The target was a DUF4142 domain-containing protein from Sphingomonadales: MKKLHLILGFTSALALSACGGNETTTTTTNTVTTDNGVVVPADANLADNALTTGEPLSPAQKFVNEVGASDYFEVEAGKIAQDKAKAQTLKDFGKLMVEHHNASTEKLKTAAGKASPVIAPNPALNTEQEANLEALRQADDAAFDALYKTQQVAAHEKALAAVKAYAAGGEVAELKAFAKEAEKVVQAHLTKIKSL

The starting binder was a nanobody (VHH) of 120 residues: QWQLVESGGGLVQAGGSLRLSCTASGFIFEIAYDAWYRQTAGNEREWVAFILPDGITGYAKSVKGRFTISRDNAKNTVYLQMNSLKPEDTAVYYCATMAKDSSGIWNLHWGQGTPVTVSS

The site lay on a mostly helical stretch of the target, from around Glu128 to Lys158, with a loop at Ala139 and Asp140. The nanobody's framework covered target Ala131 through Asp140, CDR1 and CDR2 reached Asn132, Ala143, Leu147 and Thr150, and CDR3 met Glu128, Ala154, Glu157 and Lys158. Numbering is sequential along each chain rather than by an antibody scheme, so any residue above 120 is the target's. All structures and outcomes described here came from computational prediction, and none from experiment.

The first candidate, G58S+Y59W, was predicted to impair binding relative to the starting design. In CDR2, Gly58 had only grazed target Asp140 and Ala143, and Tyr59 had grazed Gln138 and Asp140. With both enlarged, the binder could not be placed reliably. Crowding near the target loop was plausible, but neither substitution could be blamed alone. The starting design remained the current lead.

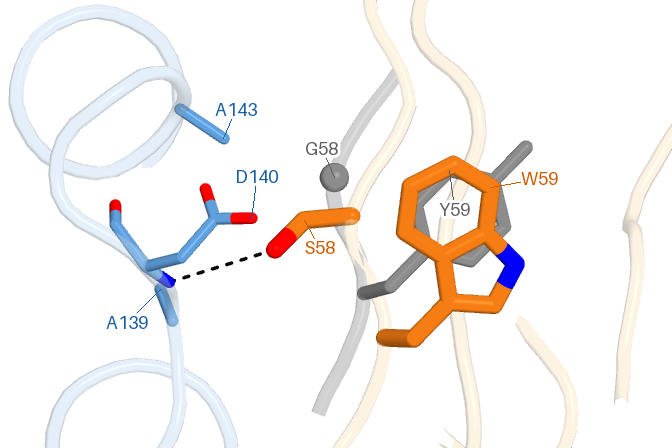
G58S+Y59W near target Ala139, Asp140 and Ala143, with old side chains in gray, new ones in orange and target residues in blue. These views use one predicted model apiece and draw its polar contacts as dashes; the text goes by what most predictions agree on, which may be fewer bonds.

W106G, in CDR3, was predicted to improve binding and became the current lead. Trp106 had rested against target Ala154 and Glu157 and hydrogen-bonded to the latter. Glycine gave up those contacts but kept the backbone hydrogen bond to Lys158, and the binder settled differently. The indole may have cost more in fit than its contacts repaid, or the loop may have benefited from glycine's flexibility.

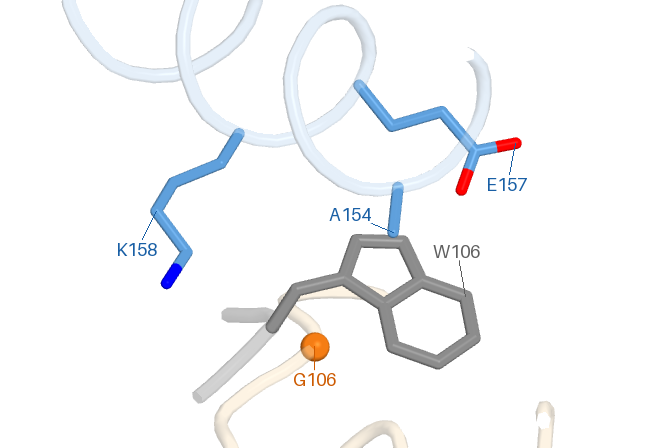
W106G beside target Ala154, Glu157 and Lys158.

Added to that lead, L52Y was predicted to be very harmful. Leu52 in CDR2 had packed against target Thr150, whereas the tyrosine variant had no dependable bound arrangement. The longer, rigid ring probably did not fit where leucine met the helix.

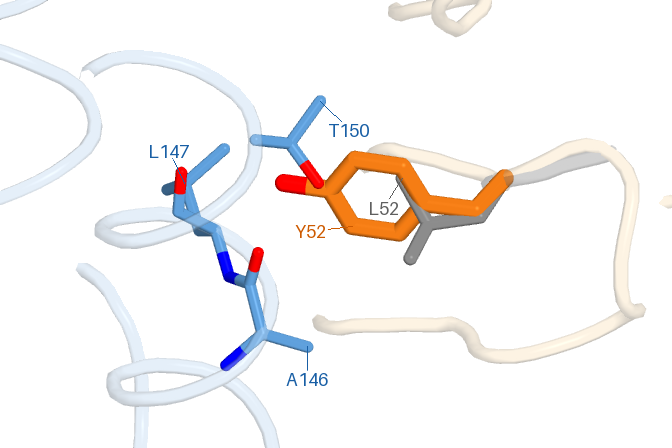
L52Y laid onto the earlier design's pose, with target Ala146, Leu147 and Thr150.

The CDR3 pair N107Q+L108I was predicted to impair binding severely. Asn107 had hydrogen-bonded to target Lys158, while Leu108 lay against Glu128 and made a backbone hydrogen bond to it. No convincing complex emerged afterward. A longer amide or a branch nearer the backbone could have upset these bonds, though the two effects were not separated.

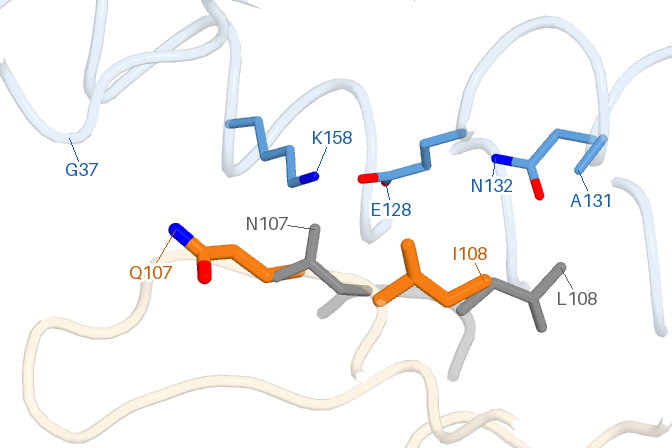
N107Q+L108I with target Gly37, Glu128, Ala131, Asn132 and Lys158.

G106D was predicted to be strongly harmful. Where the lead's glycine had made a backbone hydrogen bond to target Lys158, aspartate left the binder's placement uncertain. Besides restricting the backbone, it would have brought a negative charge near target Glu157, a likely source of repulsion.

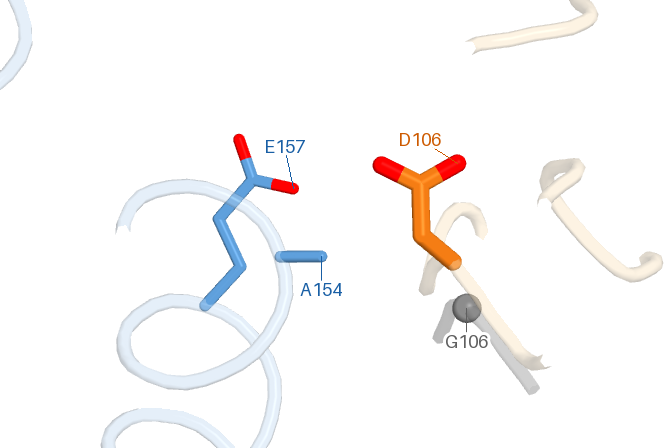
G106D beside target Ala154 and Glu157.

With L108W, binding was predicted to be greatly impaired. Tryptophan preserved leucine's packing and backbone bond with target Glu128, and added packing and a hydrogen bond with Asn132. However, the binder moved, breaking the bond from its Gly106 to Lys158 and the contact of its Trp110 with Thr127. Making room for the ring apparently cost more than the local gains were worth.

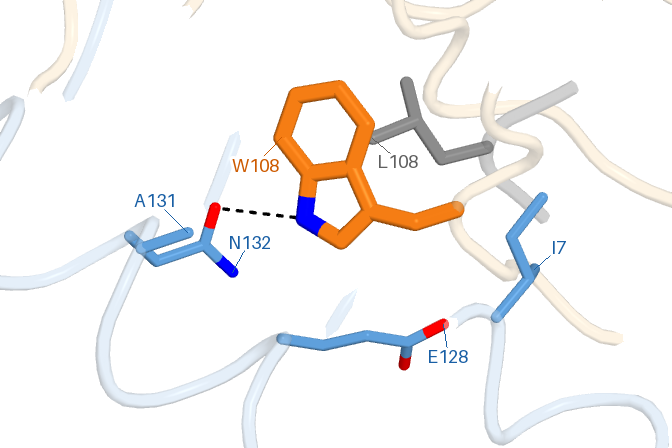
L108W with target Ile7, Glu128, Ala131 and Asn132.

In CDR1, Y33S was predicted to be highly harmful. Tyr33 had hydrogen-bonded to target Asn132 while packing against Thr150, and the serine variant could not be positioned with confidence. Serine also carries a hydroxyl, but was presumably too short to span those two residues.

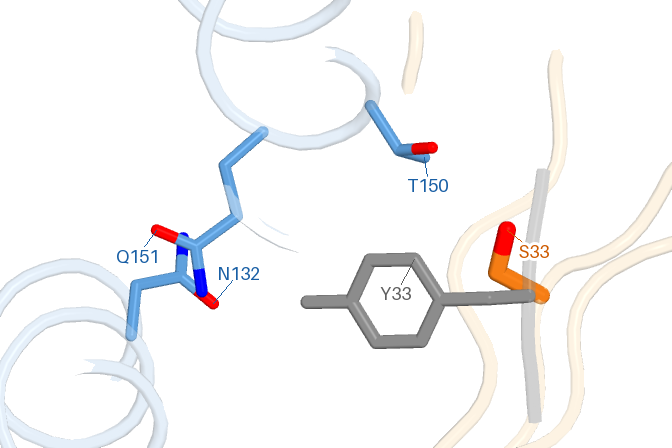
Y33S laid onto the earlier design's pose, with target Asn132, Thr150 and Gln151.

G106Y was predicted to impair binding. Tyrosine retained glycine's backbone bond to target Lys158 and leaned on Ala154 and Glu157, much as tryptophan had. As the binder shifted, its Tyr33 gained contact with Leu147 and its Trp110 lost Thr127. Again, a ring here seemed to compromise the overall fit, and the current lead still carried W106G alone.

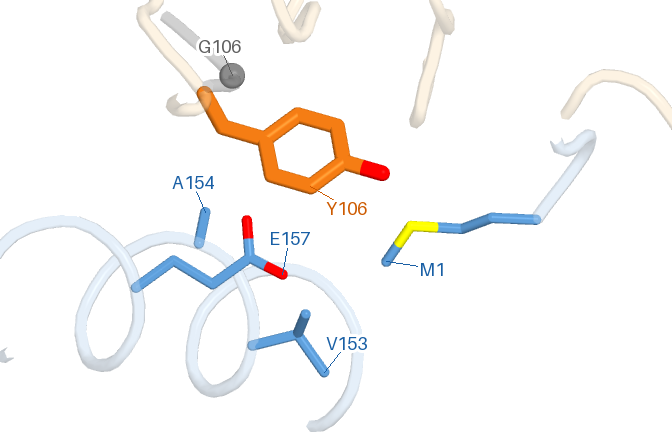
G106Y with target Met1, Val153, Ala154 and Glu157, the old binder laid onto the new pose.

F29Y+Y59F was predicted to be helpful, and both substitutions joined the current lead. Position 29 in CDR1 had no consistent target contact with either side chain. In CDR2, Tyr59 had merely brushed target Gln138, Ala139 and Asp140, whereas Phe59 formed a backbone-to-backbone hydrogen bond with Asp140. Dropping the hydroxyl may have let the strand sit better against the loop, although a contribution from F29Y could not be excluded.

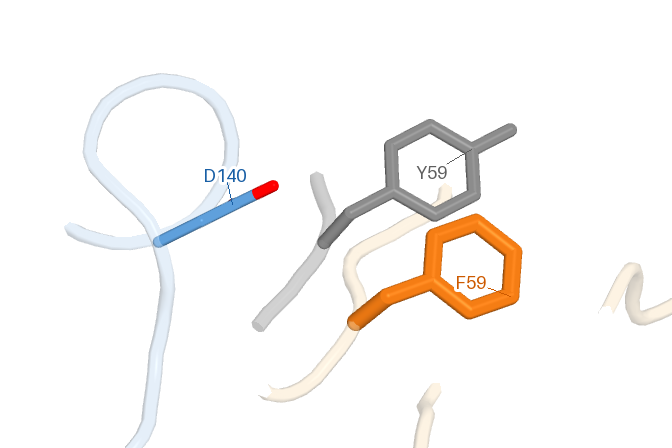
Y59F beside target Asp140.

Against this new lead, N107Y+H109S was predicted to be harmful. The hydrogen bond from Asn107 to target Lys158 gave way to glancing tyrosine contacts with Glu128 and Lys158, while position 109 made no lasting contact before or after. Binder Glu44 also came near target Glu130, pairing like charges. The lost bond was a plausible cause, but the substitutions were not tested apart.

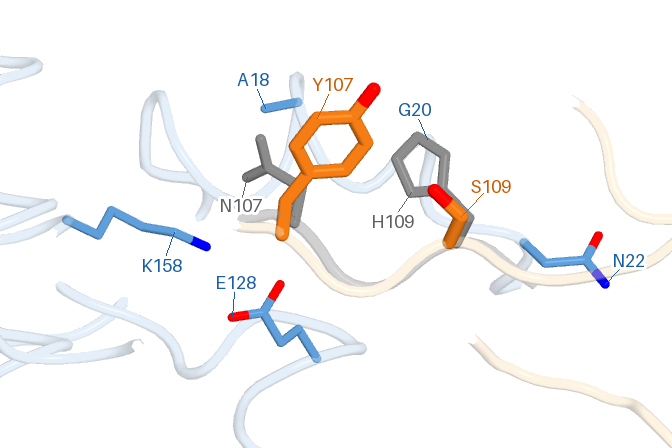
N107Y+H109S with target Ala18, Gly20, Asn22, Glu128 and Lys158.

On its own, F59L was predicted to impair binding. Leucine lost the backbone bond to target Asp140 and only skimmed that residue and Gln138, and binder Glu44 again approached Glu130. Since leucine offers the same backbone atoms, the phenyl ring probably helped hold them in position.

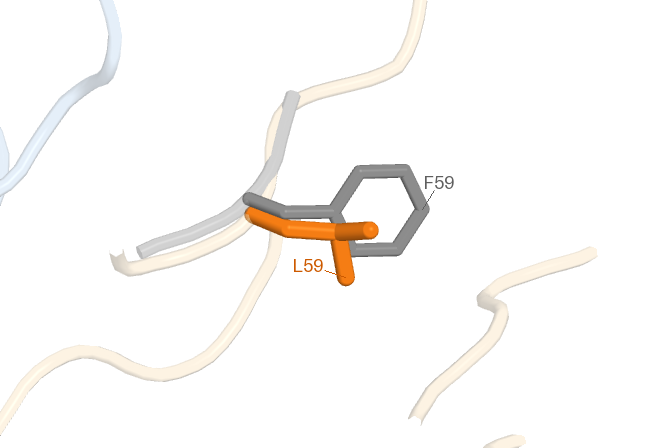
F59L in the binder, with no target residue close enough to be drawn.

I28T was predicted to be harmless but brought no gain, and was not kept. Neither isoleucine nor threonine at this CDR1 position engaged the target steadily, which likely explained why added polarity mattered little.

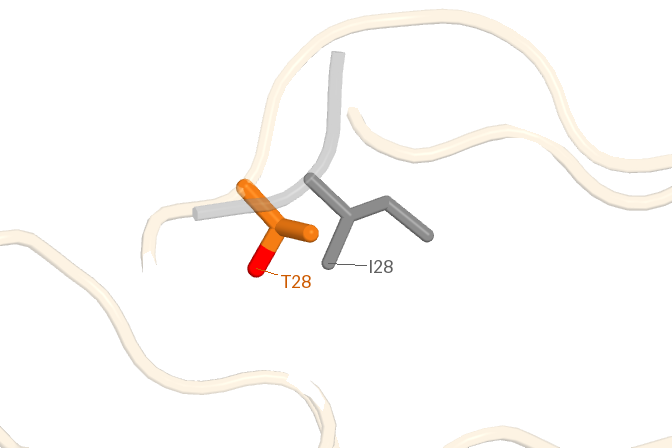
I28T in the binder, with no target residue within drawing range.

Predicted binding was essentially unchanged by I56T, so the lead kept isoleucine. Both side chains at this CDR2 position touched target Ala146 only lightly. Elsewhere, binder Ile105 lost its packing against Ala161, without evident cost.

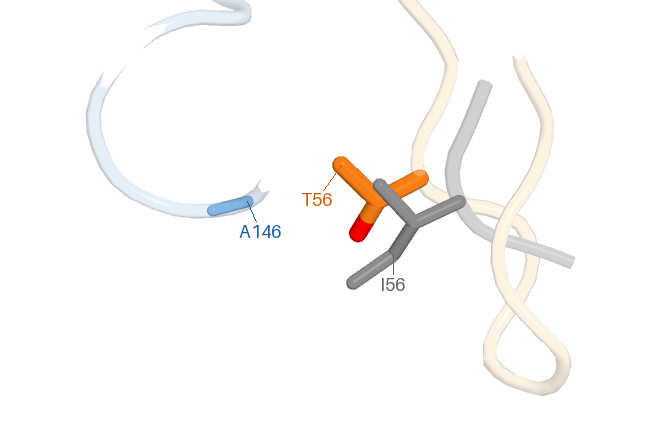
I56T beside target Ala146.

K100R was predicted to be harmless, leaving the candidate level with the lead, and was not carried forward. Arginine reproduced lysine's salt bridge from CDR3 to target Glu157, suggesting that either positively charged group could serve.

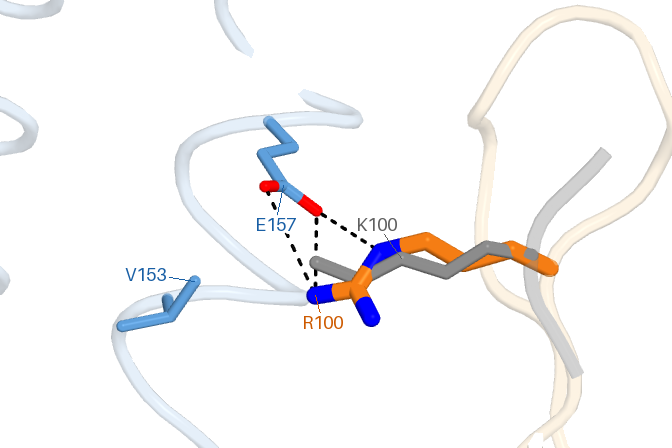
K100R near target Val153 and Glu157.

M98K was predicted to impair binding sharply. Met98 in CDR3 had packed against target Glu128, and lysine yielded no trustworthy complex. Although a nearby glutamate might seem to invite a positive charge, the position probably needed uncharged packing. Lysine is costly to strip of water, and target Lys158 was also close.

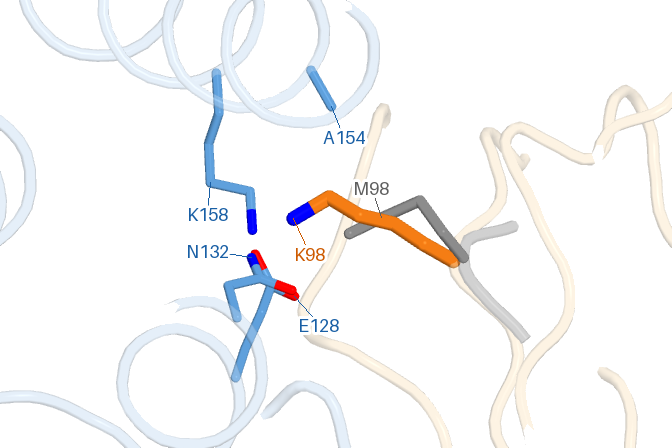
M98K laid onto the earlier design's pose, with target Glu128, Asn132, Ala154 and Lys158.

Y33I was predicted to be harmful. Isoleucine maintained the packing against target Thr150 but could not hydrogen-bond to Asn132, and the binder moved, bringing its Ile56 against Ala146. Alongside the larger penalty for serine, this suggested that tyrosine's bulk and its far-reaching hydroxyl both contributed.

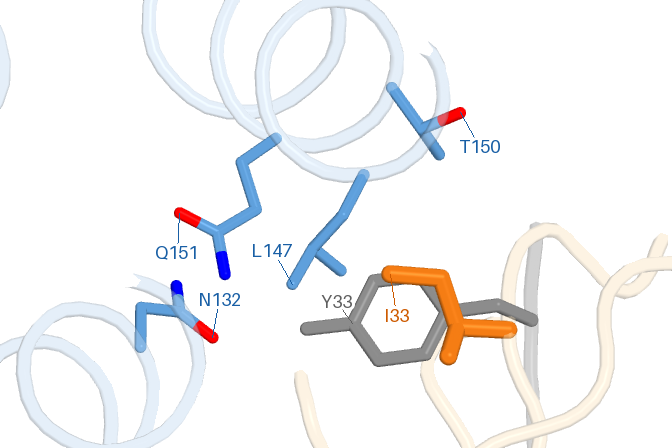
Y33I with target Asn132, Leu147, Thr150 and Gln151.

For G106L, the prediction was impaired binding. Leucine packed against target Ala154 but lost glycine's backbone bond to Lys158. The repositioned binder also gave up the bond from Phe59 to Asp140, the salt bridge from Lys100 to Glu157 and the contact of Ile105 with Ala161. A side chain here thus appeared to disturb even distant parts of the interface.

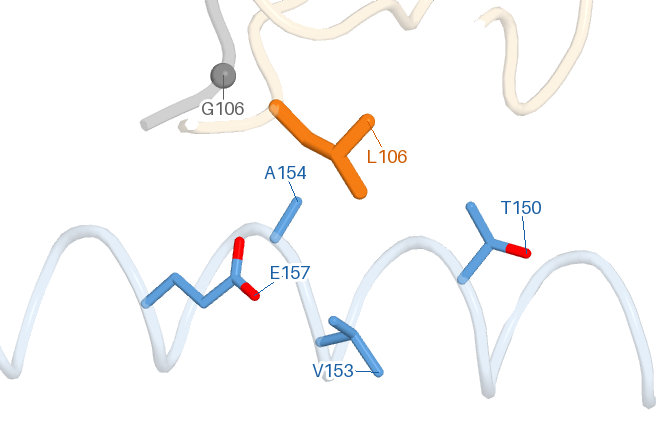
G106L with target Thr150, Val153, Ala154 and Glu157.

A32V, in CDR1, was predicted to improve binding and entered the current lead. Alanine had lightly touched target Thr150, and valine reached Ala154 as well. A slightly larger nonpolar group may have suited the methyl groups of that helix face, but such faint contacts did not fully explain the gain.

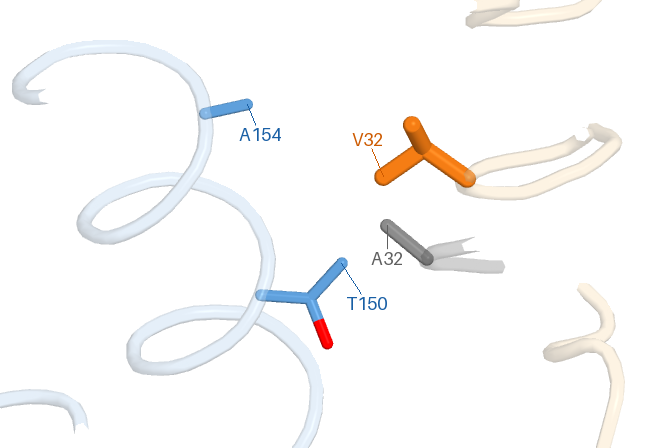
A32V beside target Thr150 and Ala154.

The best design overall carried F29Y+A32V+Y59F+W106G and was predicted to bind far better than the start, with a confidently modelled interface: QWQLVESGGGLVQAGGSLRLSCTASGFIYEIVYDAWYRQTAGNEREWVAFILPDGITGFAKSVKGRFTISRDNAKNTVYLQMNSLKPEDTAVYYCATMAKDSSGIGNLHWGQGTPVTVSS

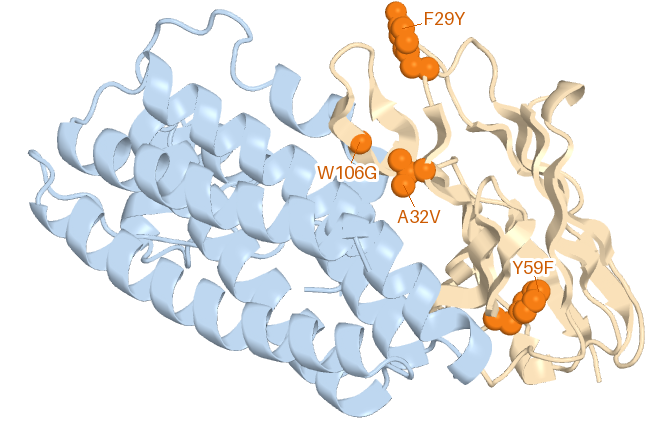
The whole final complex, with the target in pale blue, the binder in pale orange and side chains that differ from the start as orange spheres.

Taken together, the predictions favored close fit over added contacts. In the binder's CDR3, they preferred glycine at 106 to tryptophan, tyrosine, leucine and especially aspartate. They favored the uncharged Met98 and Leu108 against target Glu128, and accepted lysine or arginine at 100 opposite Glu157. The short amide of Asn107 appeared to suit target Lys158, though it was only ever replaced as part of a pair.

In the other binder loops, the predictions favored tyrosine at 33 for its hydrogen bond to target Asn132, aliphatic Val32 and Leu52 near Thr150, and phenylalanine at 59 beside Asp140. Positions 28 and 56 tolerated threonine. Binder Tyr37, Trp47, Phe50 and Trp110 laid aromatic rings over the target's alanine-rich surface, and Lys64 formed a salt bridge with Asp140, but none of these was varied. The single substitutions that the predictions most strongly advised against were large rings at 52 or 108, serine at 33, a positive charge at 98 and a negative charge at 106.